# Substitutions in a nanobody against a Nitrospira cupredoxin-like protein

The target was an EfeO-type cupredoxin-like domain-containing protein from Nitrospira. The site was a threonine-rich surface of β-strands and adjoining loops, with scattered hydrophobic and charged side chains.

Target sequence: MGACRLIGAVGLMIALQVAGTQAADVAQPVPPFVVPMAADGVQRATIILDSYSYTPNHVIVEAGKPVELTLTSVTTITPHNFIIKELSVEQDVSAGKTITIKFTPTQTGTFPIYCDKRLWPLPSHRNKGMEGKFEVK

Starting nanobody sequence: EVQLVESGGGQVETGGSLRLSCQASGSTSSIVVMAWFRQRPGKEREFVATILVETGTATYGSSVKGRFTISRDNAKSTVYLQMNSLKPEDTAVYYCYAGETDGQSWGQGTQVTVSS

Predicted complex (target, then binder):
């Protein structure tokens, strides 16, 4: 619409490609996931563990209310874990397992999530990118 | 043990819609979460959407949020993926996944092809 004034004397498409294409060529950061509060007052979300990643990898919850995270590892062989050290959350998630953890964070802040698994001499899973942020507001 | 069968894939033009279905059978009471993944040509598989069986709570990948909707029926043994505003980059094999109390199951996949 506004972008459609790209209108040439002869072929109008021109566009401006705007774009040169545009912003679409730039990798976009993954937006944070704000965990919805269920009718029973519990904040529930699923986190997928796969290929040295958490998805979502930035999770936002409200302090003082129960949280239930379902951790699903979709790998075939590689074990992972889910650690938020400042909140005393440490959960192993074996390959192919789904585990639900429950806790009530009271301390506000943004805390690292990471996987500390390592097979020497390979890099740790955290060094391969398996980390995220758990934000308590 | 759970078996998953996907259906509803096919060929559609850009801007079109498709609805995928995944029917679970076997010991379906063990299912905690159901999900859709996809594998685009030459790419690693990627997360599309999940739904928690107990609560119906859904989570979406950023590339499909707002365009795709995951849902399940009252019997809770079939999960759907409604795919709207399809783009050529949505072309992939779509896999159904079930996370179970003591294991996991993958479907065999259904092809979705979005043409221009």
């Amino acid at each position: 619409m506004g972008a459609c004034r790209l209108i040439g004397a002869v072929g109008l498409m021109i566009a401006l490609q705007v774009a040169g294409t545009q912003a679409a060529d730039v990798a976009q950061p993954v937006p944070p996931f704000v965990v919805p509060m269920a009718a029973d007052g519990v904040q529930r979300a699923t986190i997928i563990l796969d290929s040295y990643s958490y998805t979502p990898n930035h999770v936002i919850v409200e302090a003082g209310k129960p949280v239930e995270l379902t951790l699903t590892s979709v790998t075939t062989i590689t074990p992972h874990n889910f650690i938020i050290k400042e909140l005393s959350v440490e959960q192993d998630v074996s390959a192919g397992k789904t585990i639900t953890i429950k806790f009530t964070p009271t301390q506000t802040g943004t805390f690292p999530i990471y996987c500390d698994k390592r097979l020497w001499p390979l890099p740790s899973h955290r060094n391969k990118g398996m980390e995220g942020k758990f934000e308590v507001k | 043990e759970v078996q998953l069968v996907e259906s509803g894939g096919g060929q559609v033009e850009t801007g079109g819609s498709l609805r995928l279905s995944c029917q679970a059978s076997g010991s379906t009471s063990s299912i905690v979460v159901m999900a859709w993944f996809r594998q685009r040509p030459g790419k690693e598989r990627e997360f599309v959407a999940t739904i928690l069986v107990e609560t119906g709570t859904a989570t979406y990948g950023s590339s499909v949020k707002g365009r795709f909707t995951i849902s399940r029926d009252n019997a809770k043994s079939t999960v759907y993926l409604q795919m709207n505003s399809l783009k050529p980059e949505d072309t992939a094999v779509y896999y159904c996944y079930a996370g179970e109390t003591d294991g996991q199951s993958w479907g065999q996949g259904t092809q979705v092809t979005v043409s221009s």

All structures and outcomes here were computed, and none came from an experiment. Numbering runs sequentially along each chain and follows no antibody scheme.

The starting nanobody used both its framework and its CDR loops. Framework F37 and F47 lay against target I48, while framework R45 formed a salt bridge with target D50 and a hydrogen bond to the backbone of target V74. Each design made two substitutions in the reference, meaning the best nanobody so far.

## L to S at position 52, T to V at position 101

L52 in CDR2 rested against target T70, while T101 in CDR3 had no steady contact. In terms of predicted binding, the pair was a large step backward from the reference.

No reliable binding arrangement emerged. Serine may have removed useful nonpolar surface beside target T70, although the valine could also have contributed.

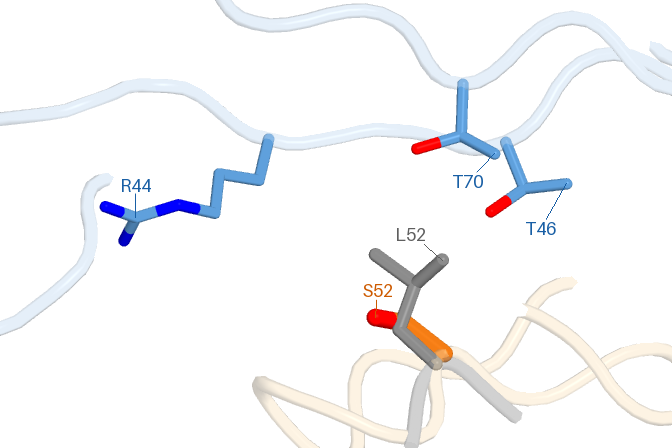
L to S at position 52 is shown with the old side chain gray, the new one orange, and target R44, T46 and T70 blue. Each close-up shows one of several predicted models, with close polar atoms joined by dashes; the text follows the consensus of the predictions, so the two can differ.

## G to L at position 99, Q to Y at position 104

In CDR3, G99 grazed target T98, while Q104 lay against target V74 and G96 and hydrogen-bonded to the backbone of target T75. With these substitutions, the nanobody was predicted to bind far less tightly.

Its placement became uncertain. Both substitutions added bulk, which may have crowded a loop lying close to the target.

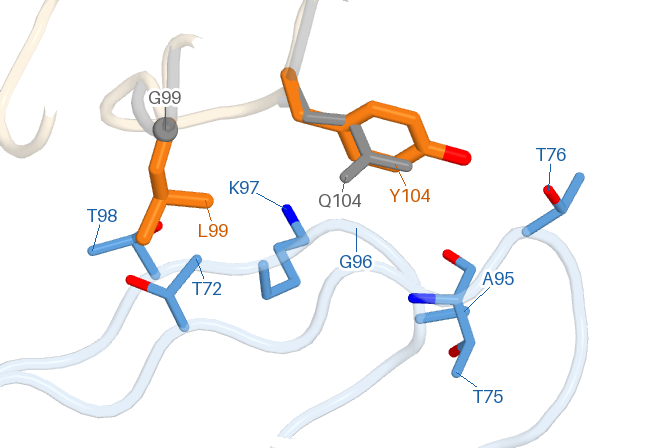
Q to Y at position 104 and G to L at position 99 are overlaid on the reference pose near target T75, G96 and T98.

## L to I at position 52, T to S at position 101

The reference still had L52 against target T70 and T101 without a steady partner. Against the target, this variant was predicted to perform better, and it became the reference.

I52 lightly touched target R44, A45, T46 and T70, while S101 found no steady partner. Binder R45 lost its hydrogen bond to target V74, and binder T50 lost contact with target I48. The contacts did not explain the gain, and neither substitution could be credited alone.

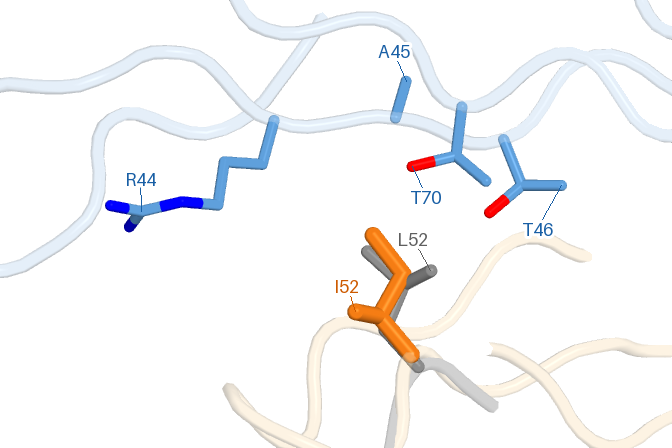
L to I at position 52 is shown beside target R44, A45, T46 and T70.

## I to V at position 52, Y to V at position 97

I52 brushed the target around T46 and T70, and Y97 in CDR3 covered target T72 and V74. For modelled binding, shortening both was a major setback.

No dependable complex was predicted. Valine probably could not span the surface covered by the tyrosine ring, though the smaller residue at 52 may also have mattered.

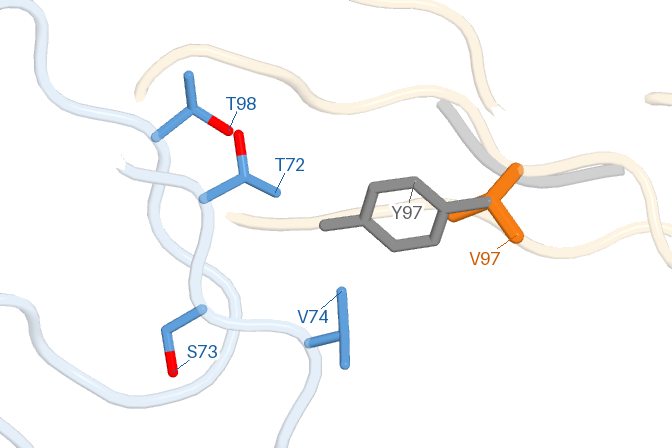
Y to V at position 97 is overlaid on the reference pose near target T72 and V74.

## T to W at position 59, G to S at position 103

T59 in CDR2 sat against target F33, and G103 in CDR3 just reached target G96. With this pair, the expected binding was much weaker.

The nanobody had no well-defined position. Tryptophan may have been too large for the space beside target F33, or serine may have restricted a turn that glycine allowed.

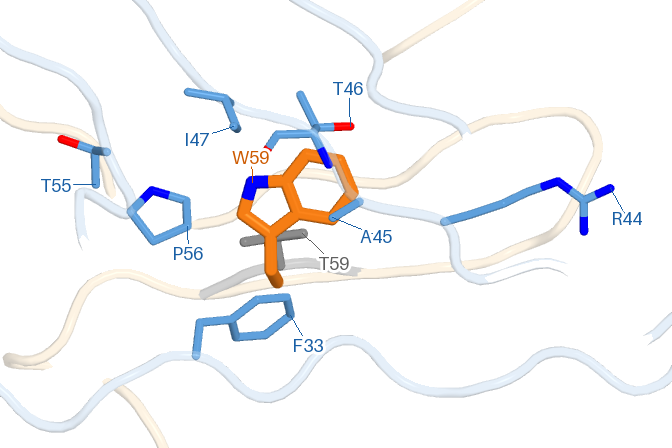
T to W at position 59 is overlaid on the reference pose near target F33, T46 and P56.

## V to I at position 32, G to P at position 99

V32 in CDR1 leaned on target T98, which binder G99 touched faintly. The variant performed far worse than the reference in the prediction.

No convincing pose was found. Proline restricts the backbone and lacks an amide hydrogen, so it plausibly distorted CDR3, but its effect was not isolated.

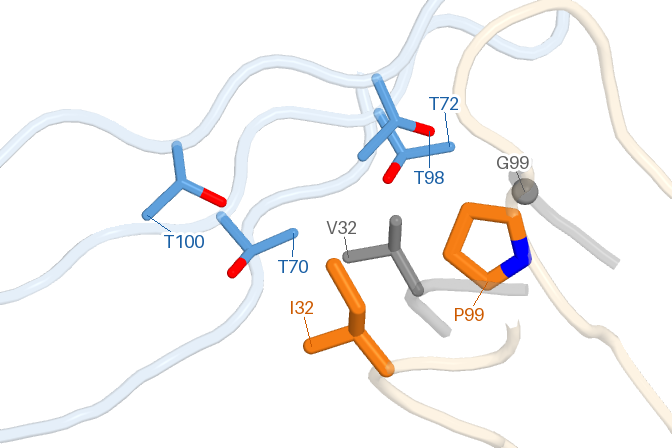
G to P at position 99 and V to I at position 32 are shown near target T72 and T98.

## T to E at position 50, Y to A at position 97

T50 in CDR2 met target T46, and binder Y97 lay over target T72 and V74. In predicted binding, the pair fell far behind the reference.

The interface could not be modelled reliably. Alanine removed the aromatic ring, and glutamate may have buried a charge without a partner; either could have been costly.

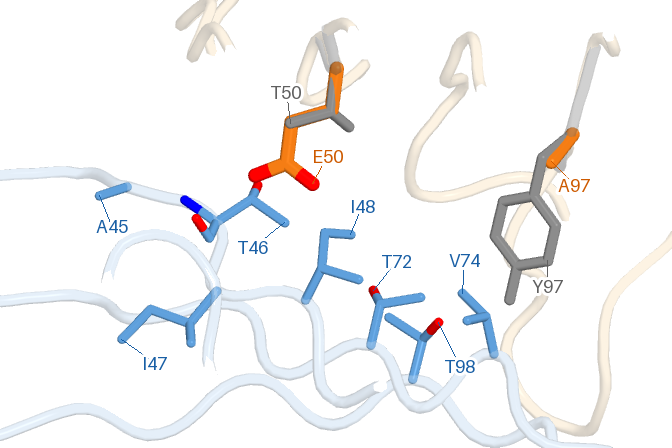
Y to A at position 97 and T to E at position 50 are overlaid on the reference pose near target T46, I48, T72 and V74.

## T to I at position 57, Q to Y at position 104

T57 in CDR2 rested on target R44, while binder Q104 touched target G96 and hydrogen-bonded to the backbone of target T75. With both replaced, the nanobody was predicted to bind much less tightly.

Its orientation was unresolved. Both designs containing Y104 had now fared badly, suggesting that the ring could not stand in for the glutamine amide, although each carried another substitution.

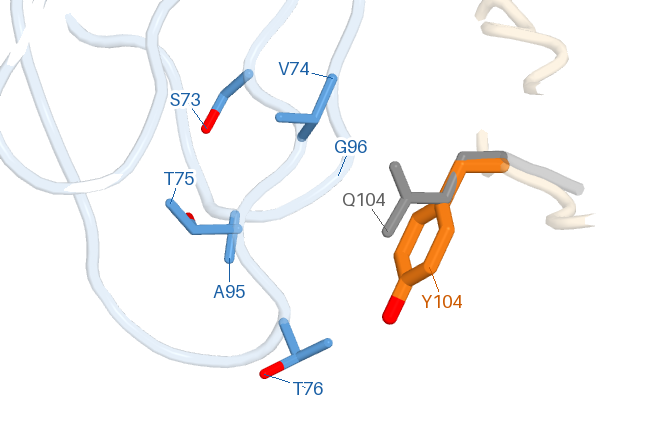
Q to Y at position 104 is shown beside target V74, T75 and G96.

## V to I at position 32, V to N at position 33

In CDR1, V32 contacted target T98 and V33 contacted target T72. This variant was computed to perform better than the reference, and both substitutions were carried forward.

I32 stayed against target T98, N33 hydrogen-bonded to target T72, and binder R45 regained its bond to the backbone of target V74. Threonine offers a hydroxyl as well as a methyl group, so an amide may have suited it better than valine did. The larger I32 could also have helped.

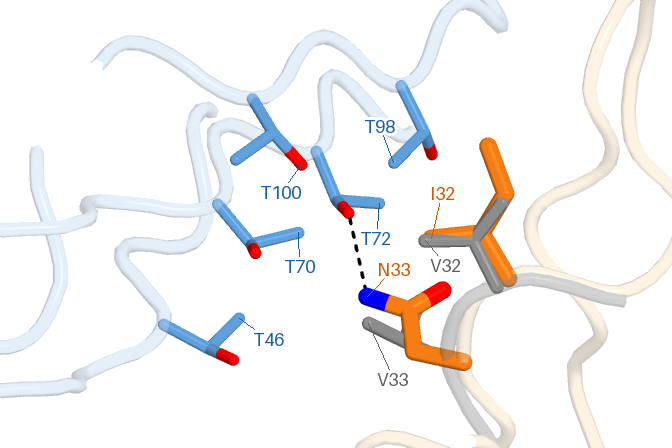
V to N at position 33 and V to I at position 32 are shown with target T70, T72 and T98.

## T to D at position 57, Y to I at position 97

Binder T57 adjoined target R44, and binder Y97 spanned target T72 and V74. In terms of computed binding, these substitutions were a large loss.

No trustworthy pose showed whether aspartate could pair with target R44. As with valine and alanine at 97, losing the ring was a likely cause, though not a separately tested one.

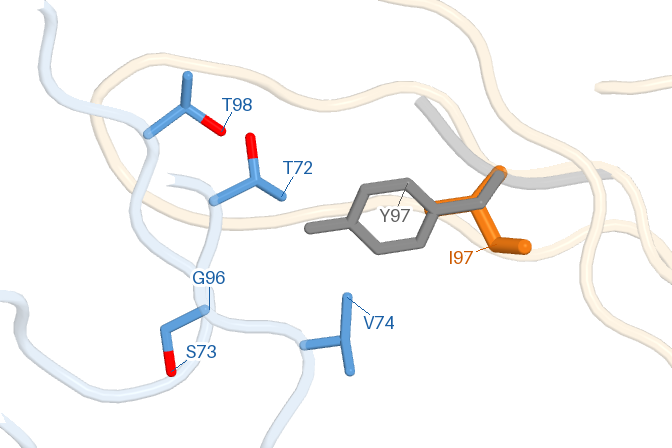
Y to I at position 97 is overlaid on the reference pose near target T72 and V74.

## T to S at position 57, G to H at position 99

Binder T57 lay against target R44, and binder G99 skimmed target T98. With this pair, modelled binding was far weaker.

The complex remained undefined. Histidine joined leucine and proline in poorly performing designs, hinting that position 99 needed glycine's size or flexibility. The methyl group lost at 57 may have mattered too.

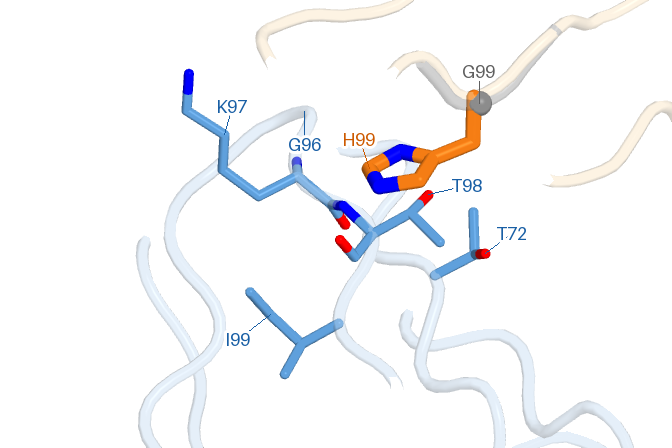
G to H at position 99 is overlaid on the reference pose near target G96, K97 and T98.

## I to W at position 52, T to R at position 55

In CDR2, I52 lightly touched target T46 and T70, and T55 leaned on target R44. The variant was predicted to perform far worse than the reference.

It could not be placed with confidence. Tryptophan may have crowded the strand surface, and arginine may have been repelled by target R44.

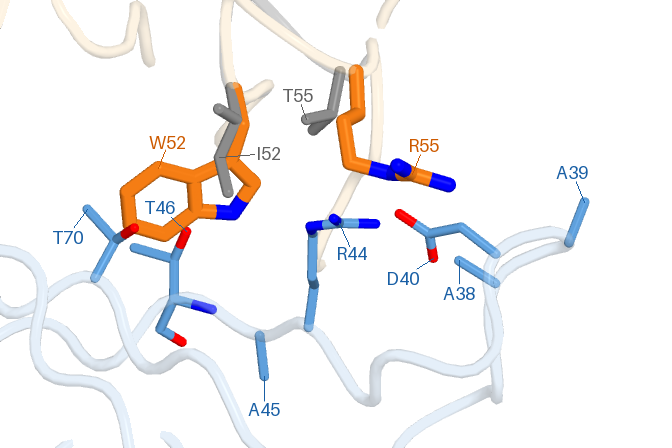
I to W at position 52 and T to R at position 55 are overlaid on the reference pose near target R44, T46 and T70.

## A to P at position 58, E to R at position 100

A58 in CDR2 had no steady contact, and E100 in CDR3 grazed target T98. In predicted binding, the pair was an improvement, and this design became the reference.

R100 formed a backbone-to-backbone hydrogen bond with target T98, and binder Q104 gained one with target G96. Framework W106 came against target V74, while P58 had no steady partner. Because the new bonds joined main chains, the gain may have reflected better loop positioning, to which either substitution could have contributed.

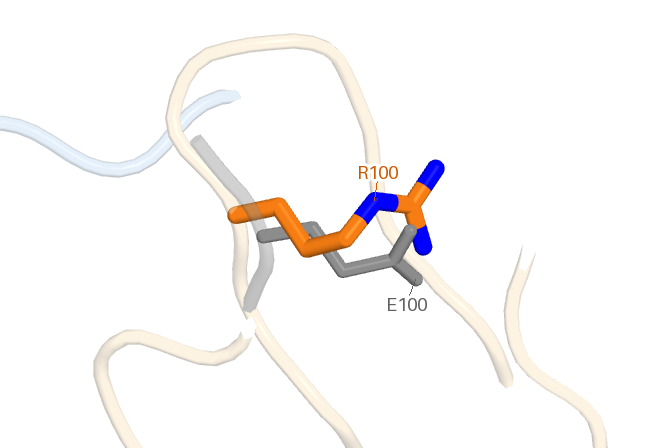
E to R at position 100 is shown with no target residue close enough to be drawn.

## I to V at position 32, N to V at position 33

Binder I32 rested on target T98, and binder N33 hydrogen-bonded to target T72. With the starting valines restored, the nanobody was predicted to bind less tightly.

V32 still touched target T98, and V33 lay against target T70 and T72. However, the hydrogen bond to target T72 disappeared, as did that from binder R45 to target V74. Nonpolar contact apparently did not compensate, which supported keeping I32 and N33 together.

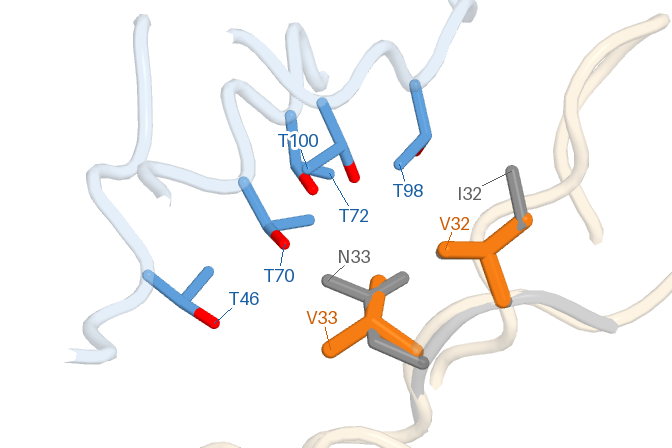
N to V at position 33 and I to V at position 32 are shown with target T70, T72 and T98.

## I to R at position 52, Q to L at position 104

Binder I52 brushed target T46 and T70. Binder Q104 contacted target V74 and G96 and hydrogen-bonded to the target backbone at T75 and G96. The variant's computed performance was far below that of the reference.

No reliable pose emerged. Leucine's side chain cannot form hydrogen bonds, and arginine brought length and charge to a compact nonpolar position, so either may have disrupted the fit.

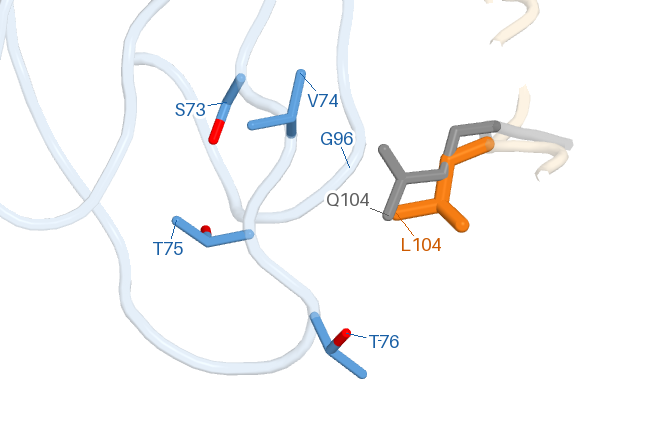
Q to L at position 104 is shown beside target V74, T75 and G96.

## S to A at position 101, D to Q at position 102

In CDR3, S101 faintly touched target K97 and T98, and the backbone of D102 hydrogen-bonded to target K97. For predicted binding, the pair was a large step backward.

A101 and Q102 kept those contacts, although binder R45 lost its bond to target V74. The local contacts did not explain so large a drop. Removing a negative charge near target K97, or a hydroxyl that shaped the loop, may have contributed.

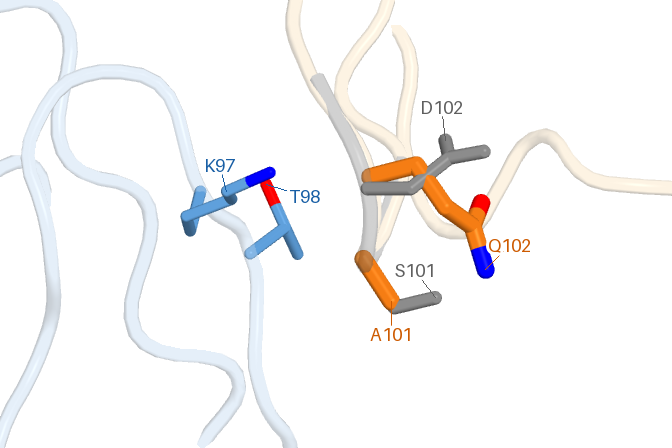
S to A at position 101 and D to Q at position 102 are shown with target K97 and T98.

## T to Y at position 57, R to Q at position 100

Binder T57 met target R44, and binder R100 shared a main-chain hydrogen bond with target T98. With these substitutions, the nanobody was expected to bind far less tightly.

Y57 reached target P36 as well as R44, but Q100 had no steady contact, and binder Q104 lost its main-chain bond with target G96. CDR3 seemed to have loosened, whether through the glutamine or a shift imposed by the tyrosine.

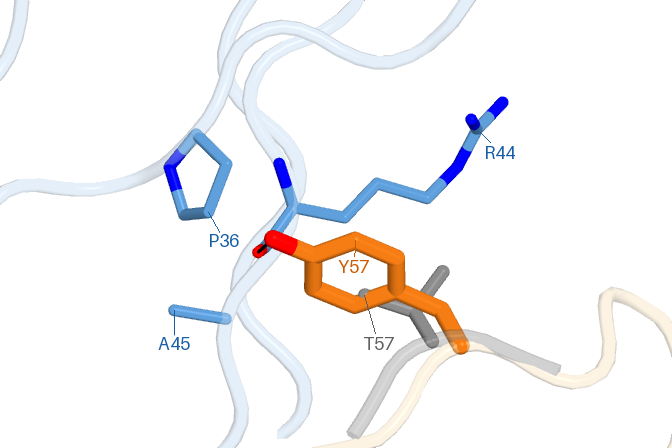
T to Y at position 57 is shown beside target P36, R44 and A45.

## The final nanobody

The best design was the one that introduced P58 and R100, retaining I32, N33, I52 and S101. It was predicted to bind far better than the starting nanobody, with a confidently modelled interface.

Final sequence: EVQLVESGGGQVETGGSLRLSCQASGSTSSIINMAWFRQRPGKEREFVATIIVETGTPTYGSSVKGRFTISRDNAKSTVYLQMNSLKPEDTAVYYCYAGRSDGQSWGQGTQVTVSS

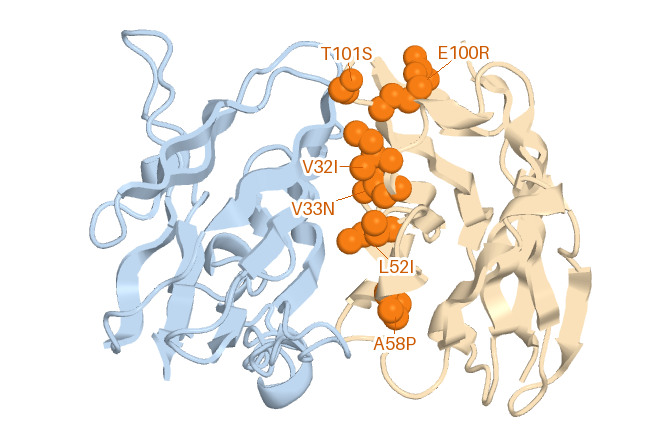
The final complex is shown with the target pale blue, the nanobody pale orange, and side chains that differ from the start as orange spheres.

## What this target wants from a binder

The predictions favored aromatic cover for target I48 and V74, supplied by binder F37, F47, Y97 and W106, with binder R45 pairing with target D50. In CDR1, they favored nonpolar I32 against target T98 together with the N33 amide at target T72. In CDR2, they favored compact side chains: isoleucine at 52 and threonines at 50, 55, 57 and 59, facing target F33, R44 and T46.

CDR3 did best with G99, R100, S101, D102 and Q104, in a loop that hydrogen-bonded along target G96 to T98 and to the backbone of target T75.

The predictions disfavored losing the ring at 97, replacing glycine at 99 or glutamine at 104, and adding bulk or charge at CDR2 contacts. Because substitutions came in pairs, each preference at a single position remained an inference.